# Shaping a nanobody against the toxin CcdB

The target is the toxin CcdB from Sphingomonadaceae, or possibly one domain of it.

Target sequence: MARFDVYRLSDGALALDCQADFLDEISTRFIAPLLPPGDAPPANGHLNPIFEVDGERLVMVTQFATAVRAAELKRRIISLDYEHLRIIRAIDVLTGSG

The binding site spans strands, loops and helical segments, mixing nonpolar residues such as P33, L35 and F64 with charged ones such as R8, D11, D39 and R75. The binder is a nanobody with three binding loops, CDR1 to CDR3.

Starting sequence: QVQLVETGGGLVQPGGSLRLSCTASGFTPFILSSRWVRQAPGKGLEWLSGIHRLFGIETYADSVKGRFTISRDNAKNTLYLQMNSLQPDDTAVYFCAAKGFDEEEEYKVNAYYDYWGQGTQVTVSS

Folding the sequences together gives this model.
Amino acid sequence: MARFDVYRLSDGALALDCQADFLDEISTRFIAPLLPPGDAPPANGHLNPIFEVDGERLVMVTQFATAVRAAELKRRIISLDYEHLRIIRAIDVLTGSG
Amino acid sequence: QVQLVETGGGLVQPGGSLRLSCTASGFTPFILSSRWVRQAPGKGLEWLSGIHRLFGIETYADSVKGRFTISRDNAKNTLYLQMNSLQPDDTAVYFCAAKGFDEEEEYKVNAYYDYWGQGTQVTVSS
Repeated sequence: MARFDVYRLSDGALALDCQADFLDEISTRFIAPLLPPGDAPPANGHLNPIFEVDGERLVMVTQFATAVRAAELKRRIISLDYEHLRIIRAIDVLTGSG
Repeated sequence: QVQLVETGGGLVQPGGSLRLSCTASGFTPFILSSRWVRQAPGKGLEWLSGIHRLFGIETYADSVKGRFTISRDNAKNTLYLQMNSLQPDDTAVYFCAAKGFDEEEEYKVNAYYDYWGQGTQVTVSS
């Protein structure tokens, strides 16, 4: 598991792993849902960046970020590390730091 | 083959309430998310509300926030939309839609297929 990997969860949802790499021993992961635009509310500025992955548009629904058990991360799909600045900004907007 | 059936539409006076139901029938695949969408006469589709199986996350469009409530009864495989304080501009055909997960395609970003109901008419008129 690495920060900003996209995972398929055991229930079929896509999630962005936002947890720092040095915290990999904790039994939970801090994730943000990744939803197609048709399944998400209208994107809200920097809070909800939209990524293009394998020709698909995915909205980071940062305001619904949550912890899941690490065992729920079933399959790594791709890394979004190259988008780290936009991801970090979204989290900072949510927490009042950006 | 899954079918979604909406019920509970009808004629209601301004300020009134309706509760829409959407029941999945047939083979019931793993449903990831469900949502309500409407189409007013002469207009496009307007997303209203969604509920995601992941932790029961509920989302609402600004146009209905505070008036509409989405909920789900997993035992009955039924999605609900409680609509309060209805006004004439809420007149539309209301659709439920669901996204199912294809486990055989789990390694792909797009591993989903959509189900749509046929819609139920809601008319708000005095």

Numbering runs sequentially along each chain, without an antibody scheme. All structures and outcomes are computed rather than measured, with each effect drawn from comparing how a structure predictor rates the interfaces. Every round modifies the incumbent, the best design so far, and is judged against it.

## Round 1: E106D

Q: What does shortening a CDR3 acid with E106D do?

A: Computed binding is essentially unchanged, so the starting design stays. Both residues lie against target R75 and make a backbone hydrogen bond to target R8. Aspartate adds a salt bridge to R75, with no evident benefit.

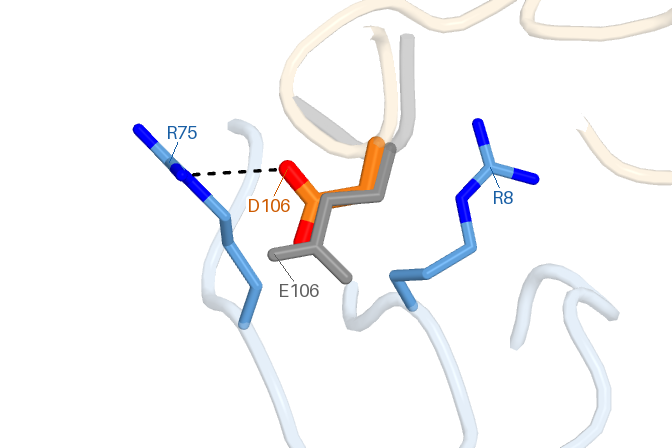
E106D beside target R8 and R75, with the old side chain gray, the new one orange and target residues blue. Here and below, any dashes link polar atoms that lie close in one sampled model; the text follows the consensus of the predictions, so the two can differ.

## Round 2: I57V

Q: How does I57V, which removes one carbon in CDR2, fare?

A: It is predicted to be tolerated, but does not displace the incumbent. Valine still touches target F64, and binder K99 picks up target P36. Keeping a branched, nonpolar side chain probably preserves the fit.

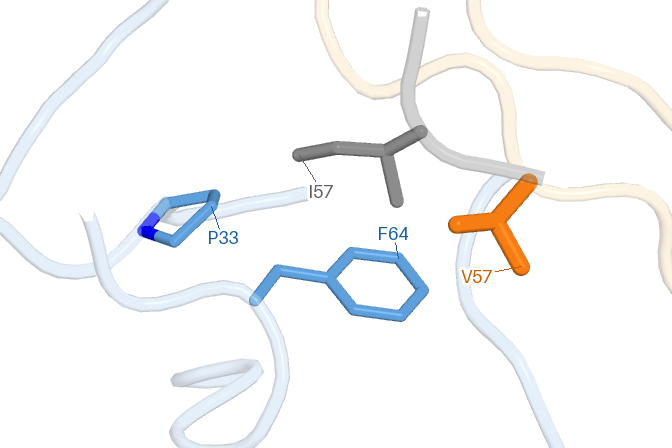
I57V with target P33 and F64.

## Round 3: K99Y+F101T

Q: What follows from K99Y+F101T in CDR3?

A: The pair is predicted to be severely damaging. In the incumbent, K99 forms a salt bridge with target D39, and F101 rests on target R8 and G12. The variant cannot be placed reliably, and the costs of losing the charge and the ring cannot be separated.

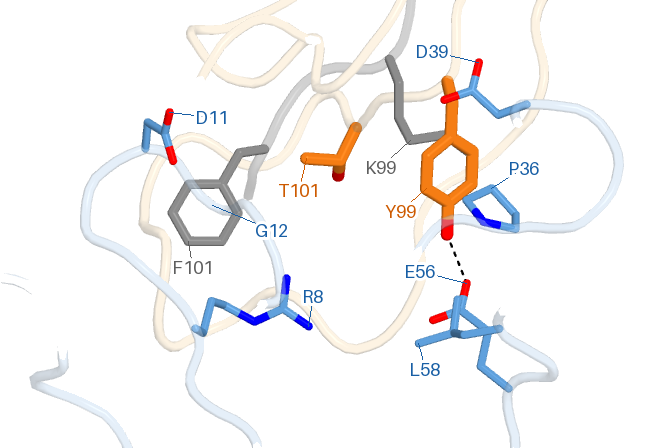
K99Y+F101T amid target residues including R8, G12 and D39.

## Round 4: L32Y+Y107N

Q: Suppose CDR1 gains a ring and CDR3 loses one, through L32Y+Y107N?

A: Computed binding goes down sharply. Binder L32 had met target G12 and A13, while Y107 lay along target R75. No dependable binding orientation emerges. Crowding at 32 or lost packing at 107 could be responsible.

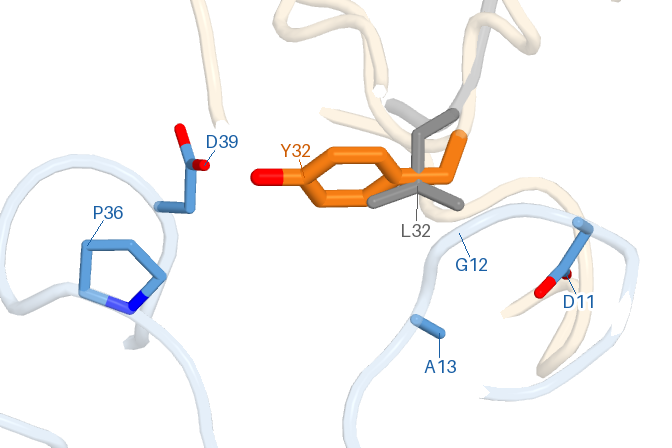
L32Y near target residues including G12 and A13.

## Round 5: P29S+Y112H

Q: What about P29S+Y112H, in CDR1 and CDR3 respectively?

A: This is predicted to boost binding, and both replacements enter the incumbent. Position 29 has no stable target contact before or after, and histidine gives up tyrosine's hydrogen bonds to target R8 and the G12 backbone. Elsewhere, binder I57 gains target P33, F101 gains target D11, and L32 loses target A13. The loops may settle differently, but the contacts do not clearly explain the gain, and neither replacement can claim it alone.

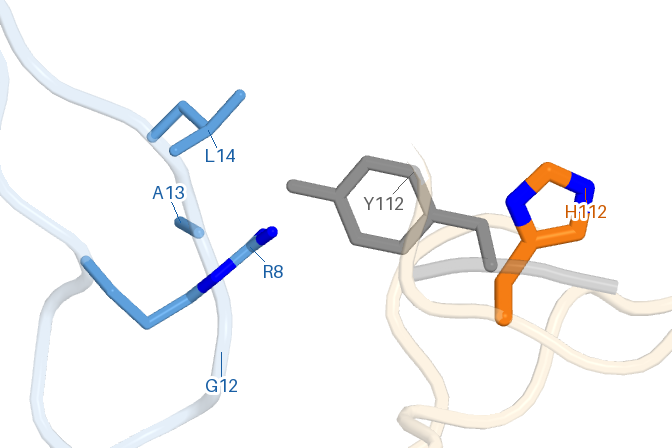
Y112H with target R8, G12, A13 and L14.

## Round 6: K99R+E106D

Q: Both charges are preserved in the CDR3 pair K99R+E106D. What happens?

A: The combination is predicted to diminish binding. Arginine keeps the salt bridge to target D39, while position 106 trades a bridge to target K74 for one to R75. Binder I57 loses target P33, although new contacts form elsewhere, including hydrogen bonds to target D39 and E56. Matching charge apparently does not ensure matching fit.

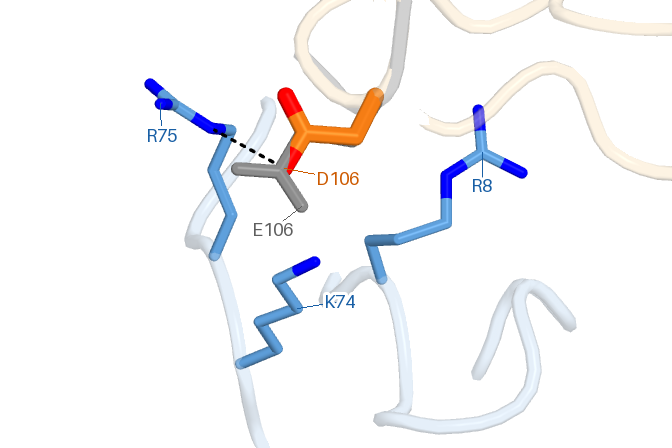
E106D with target R8, K74 and R75.

## Round 7: I57M

Q: How does an unbranched chain do in CDR2, with I57M?

A: Computed binding falls steeply. Isoleucine touches target P33, P41, V61 and F64; methionine gains L35 but abandons P33 and V61. Binder K99 also loses its bridge to target D39. This nonpolar patch seems to prefer a compact, branched shape to a flexible chain.

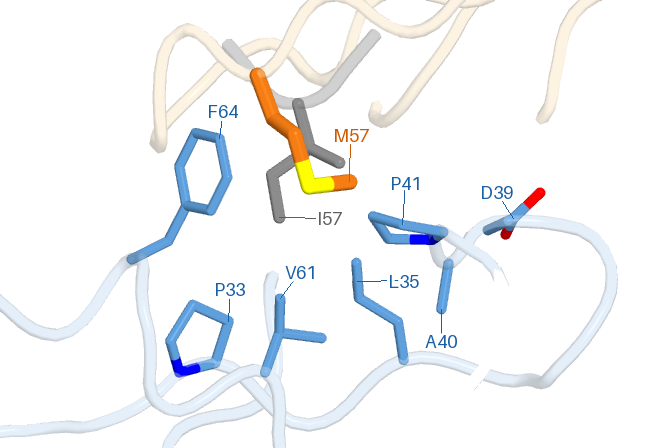
I57M among target residues including P33, L35, P41, V61 and F64.

## Round 8: F55L

Q: What comes of exchanging a CDR2 ring for an aliphatic chain, F55L?

A: It is predicted to diminish binding greatly. Phenylalanine sits against target A13, I31 and P33, whereas the leucine variant has no trustworthy placement. The broad, flat ring probably covers this surface in a way a smaller side chain cannot.

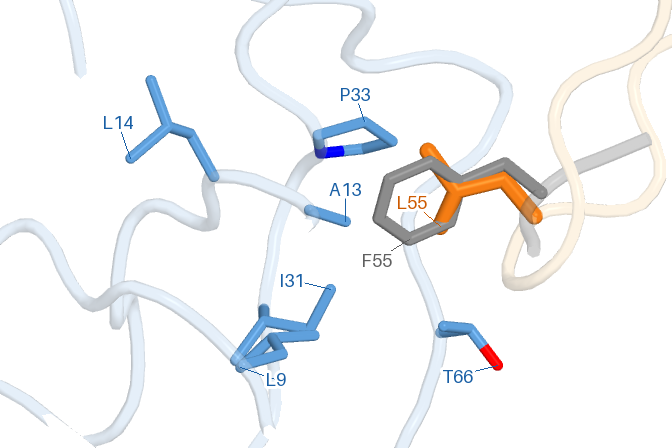
F55L near target residues including A13, I31 and P33.

## Round 9: F30Y+F101G

Q: Where does F30Y+F101G, spanning CDR1 and CDR3, lead?

A: To a large drop in computed binding. F30 had touched target D11, and F101 target R8, D11 and G12; neither replacement holds a lasting contact. Binder E106 also stops packing against target R75, though V109 gains target L14. Glycine may loosen CDR3, but the added hydroxyl at 30 could matter too.

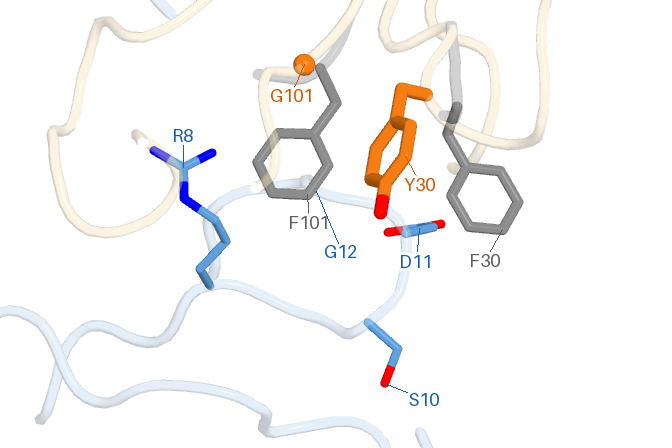
F30Y+F101G with target R8, S10, D11 and G12.

## Round 10: S33Y

Q: What if a small CDR1 residue grows, through S33Y?

A: The replacement is predicted to be damaging. Serine only grazes target D39, and tyrosine makes fuller contact with it, but binder F30 and F101 both lose target D11. The added bulk may displace neighbouring parts of the interface.

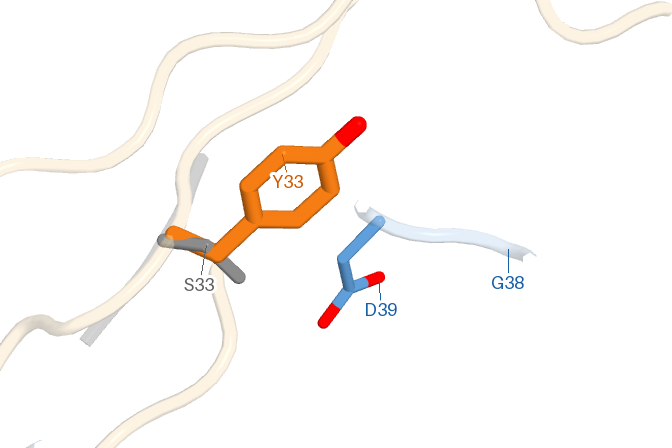
S33Y with target G38 and D39.

## Round 11: V109Q

Q: How does CDR3 respond to a polar amide, V109Q?

A: Computed binding goes down a long way. Valine nestles among target V53, D54, E56 and L58, with a backbone hydrogen bond to R8. The variant's position is too uncertain to assign contacts, but glutamine plausibly suits the nonpolar V53 and L58 poorly.

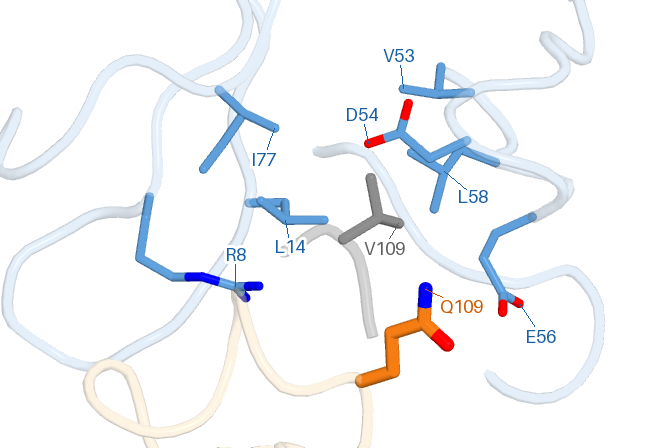
V109Q laid onto the earlier design's pose, near target residues including R8, V53 and L58.

## Round 12: F55I

Q: And isoleucine in place of the CDR2 ring, F55I?

A: This is predicted to be highly damaging. The side chain leaves target A13, I31 and P33 for L35 and F64, and binder I57 loses target P33 and P41. New contacts, including a bridge from binder R53 to target D11, do not compensate. Together with F55L, this suggests that hydrophobicity alone is insufficient here.

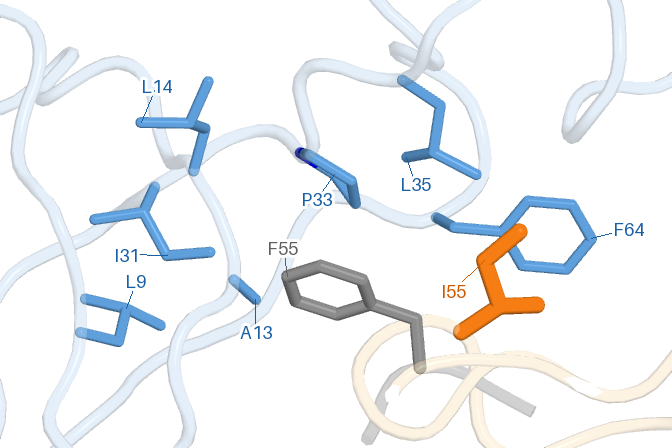
F55I among target residues including A13, I31, P33, L35 and F64.

## Round 13: L32D

Q: What does an acid do in CDR1, with L32D?

A: It is predicted to diminish binding markedly. Leucine rests on target G12, while aspartate merely brushes G12 and A13. Binder I57 loses target P33, and F101 loses target D11. A carboxylate is costly to shield from water and may also be repelled by D11.

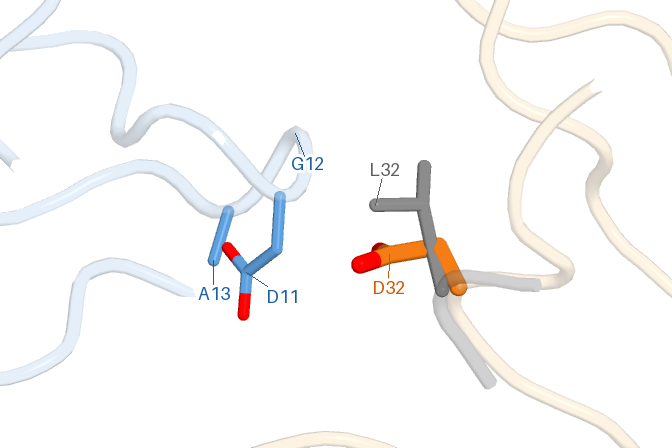
L32D with target D11, G12 and A13.

## Round 14: K99R

Q: How does the CDR3 replacement K99R behave alone?

A: Computed binding drops sharply. The bridge to target D39 survives and arginine adds target P36, yet binder F30 and F101 lose target D11, and I57 loses target P33. As in round 6, new hydrogen bonds elsewhere bring no rescue. The larger charged group may shift the whole binder.

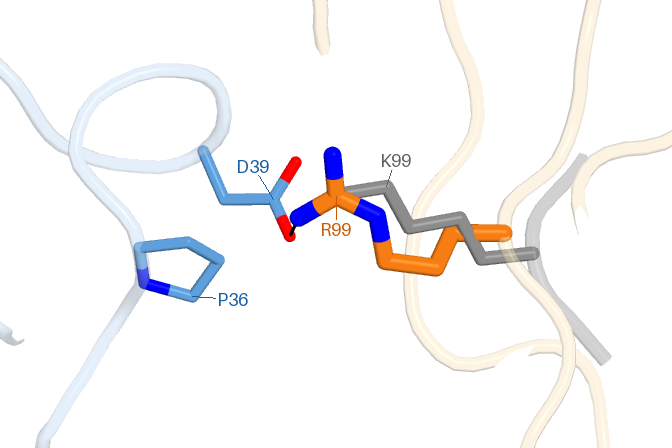
K99R with target P36 and D39.

## Round 15: L54R

Q: What happens when L54R puts a positive charge in CDR2?

A: Computed binding goes up, making this the incumbent. Leucine simply touched target D11. Arginine lies against target D11 and A13 and forms salt bridges with D11 and E72. Binder I57 gains target L35, while F101 loses target D11. Pairing a long cation with neighbouring acids is the likely benefit.

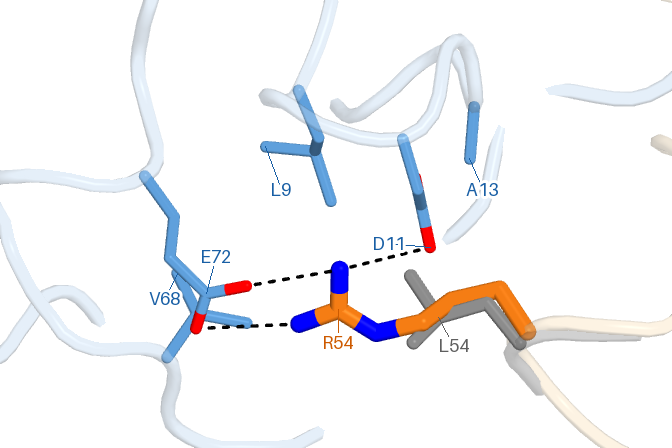
L54R near target residues including D11, A13 and E72.

## Round 16: E106D+V109Y

Q: How does E106D+V109Y, a shorter acid and a new ring in CDR3, fare?

A: The pair is predicted to be damaging. Position 106 keeps its links to target R8 and R75. Tyrosine reaches target L14, I77 and I78, but loses D54 and valine's backbone hydrogen bond to R8. Since E106D was tolerated in round 1, tyrosine's bulk is a suspect, although that was a different incumbent.

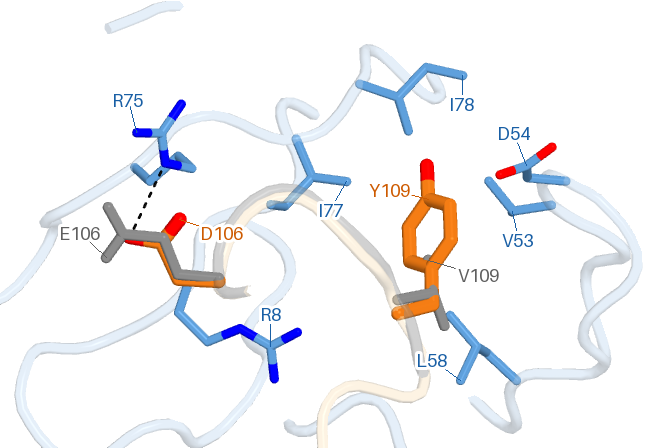
E106D+V109Y among target residues including R8, D54, R75, I77 and I78.

## Round 17: I57T

Q: What about a branched but polar residue in CDR2, I57T?

A: It is predicted to diminish binding. Threonine retains target L35, P41 and F64 and adds a hydrogen bond to the D39 backbone, but loses P33 and V61. Binder T59 also leaves target P41. The new bond apparently cannot repay the lost nonpolar packing.

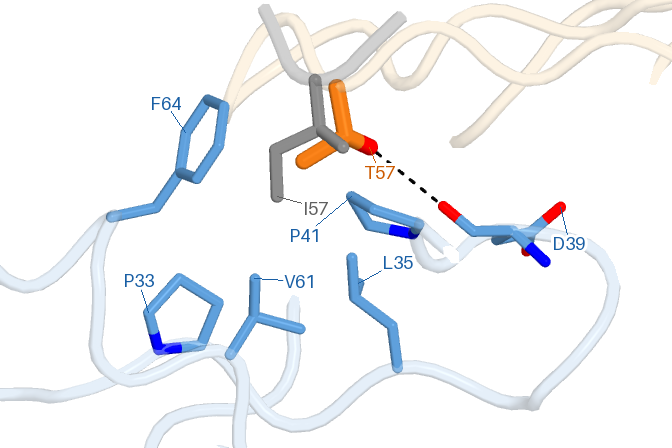
I57T with target P33, L35, D39, P41, V61 and F64.

## What this target wants

The overall best design comes from round 15. It carries P29S+L54R+Y112H and is predicted to bind far better than the start.

Final sequence: QVQLVETGGGLVQPGGSLRLSCTASGFTSFILSSRWVRQAPGKGLEWLSGIHRRFGIETYADSVKGRFTISRDNAKNTLYLQMNSLQPDDTAVYFCAAKGFDEEEEYKVNAHYDYWGQGTQVTVSS

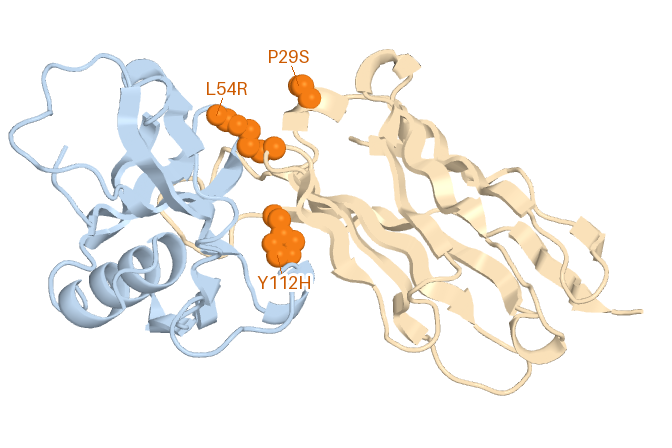
The final complex, with the target pale blue, the binder pale orange and the side chains of P29S+L54R+Y112H as orange spheres.

In CDR2, the predictions favor arginine at 54 for target D11 and E72, phenylalanine at 55 over target A13, I31 and P33, and a branched, nonpolar residue at 57 facing target P33, V61 and F64.

In CDR3, they favor lysine at 99 for target D39 and compact valine at 109 beside target V53 and L58. Backbone hydrogen bonds from binder 106, 108 and 109 hold target R8, and an acid at 106 pairs with target R75. Binder F101 and Y107 seem worth keeping, though each was changed only alongside another residue. In CDR1, leucine at 32 and a small residue at 33 are preferred. Binder S29 and H112 are supported only as a pair.

The predictions argue against an acid at 32, bulk at 33, aliphatic substitutes at 55, methionine or threonine at 57, arginine at 99, and glutamine or probably tyrosine at 109. They favor new contacts that leave the surrounding interface largely intact.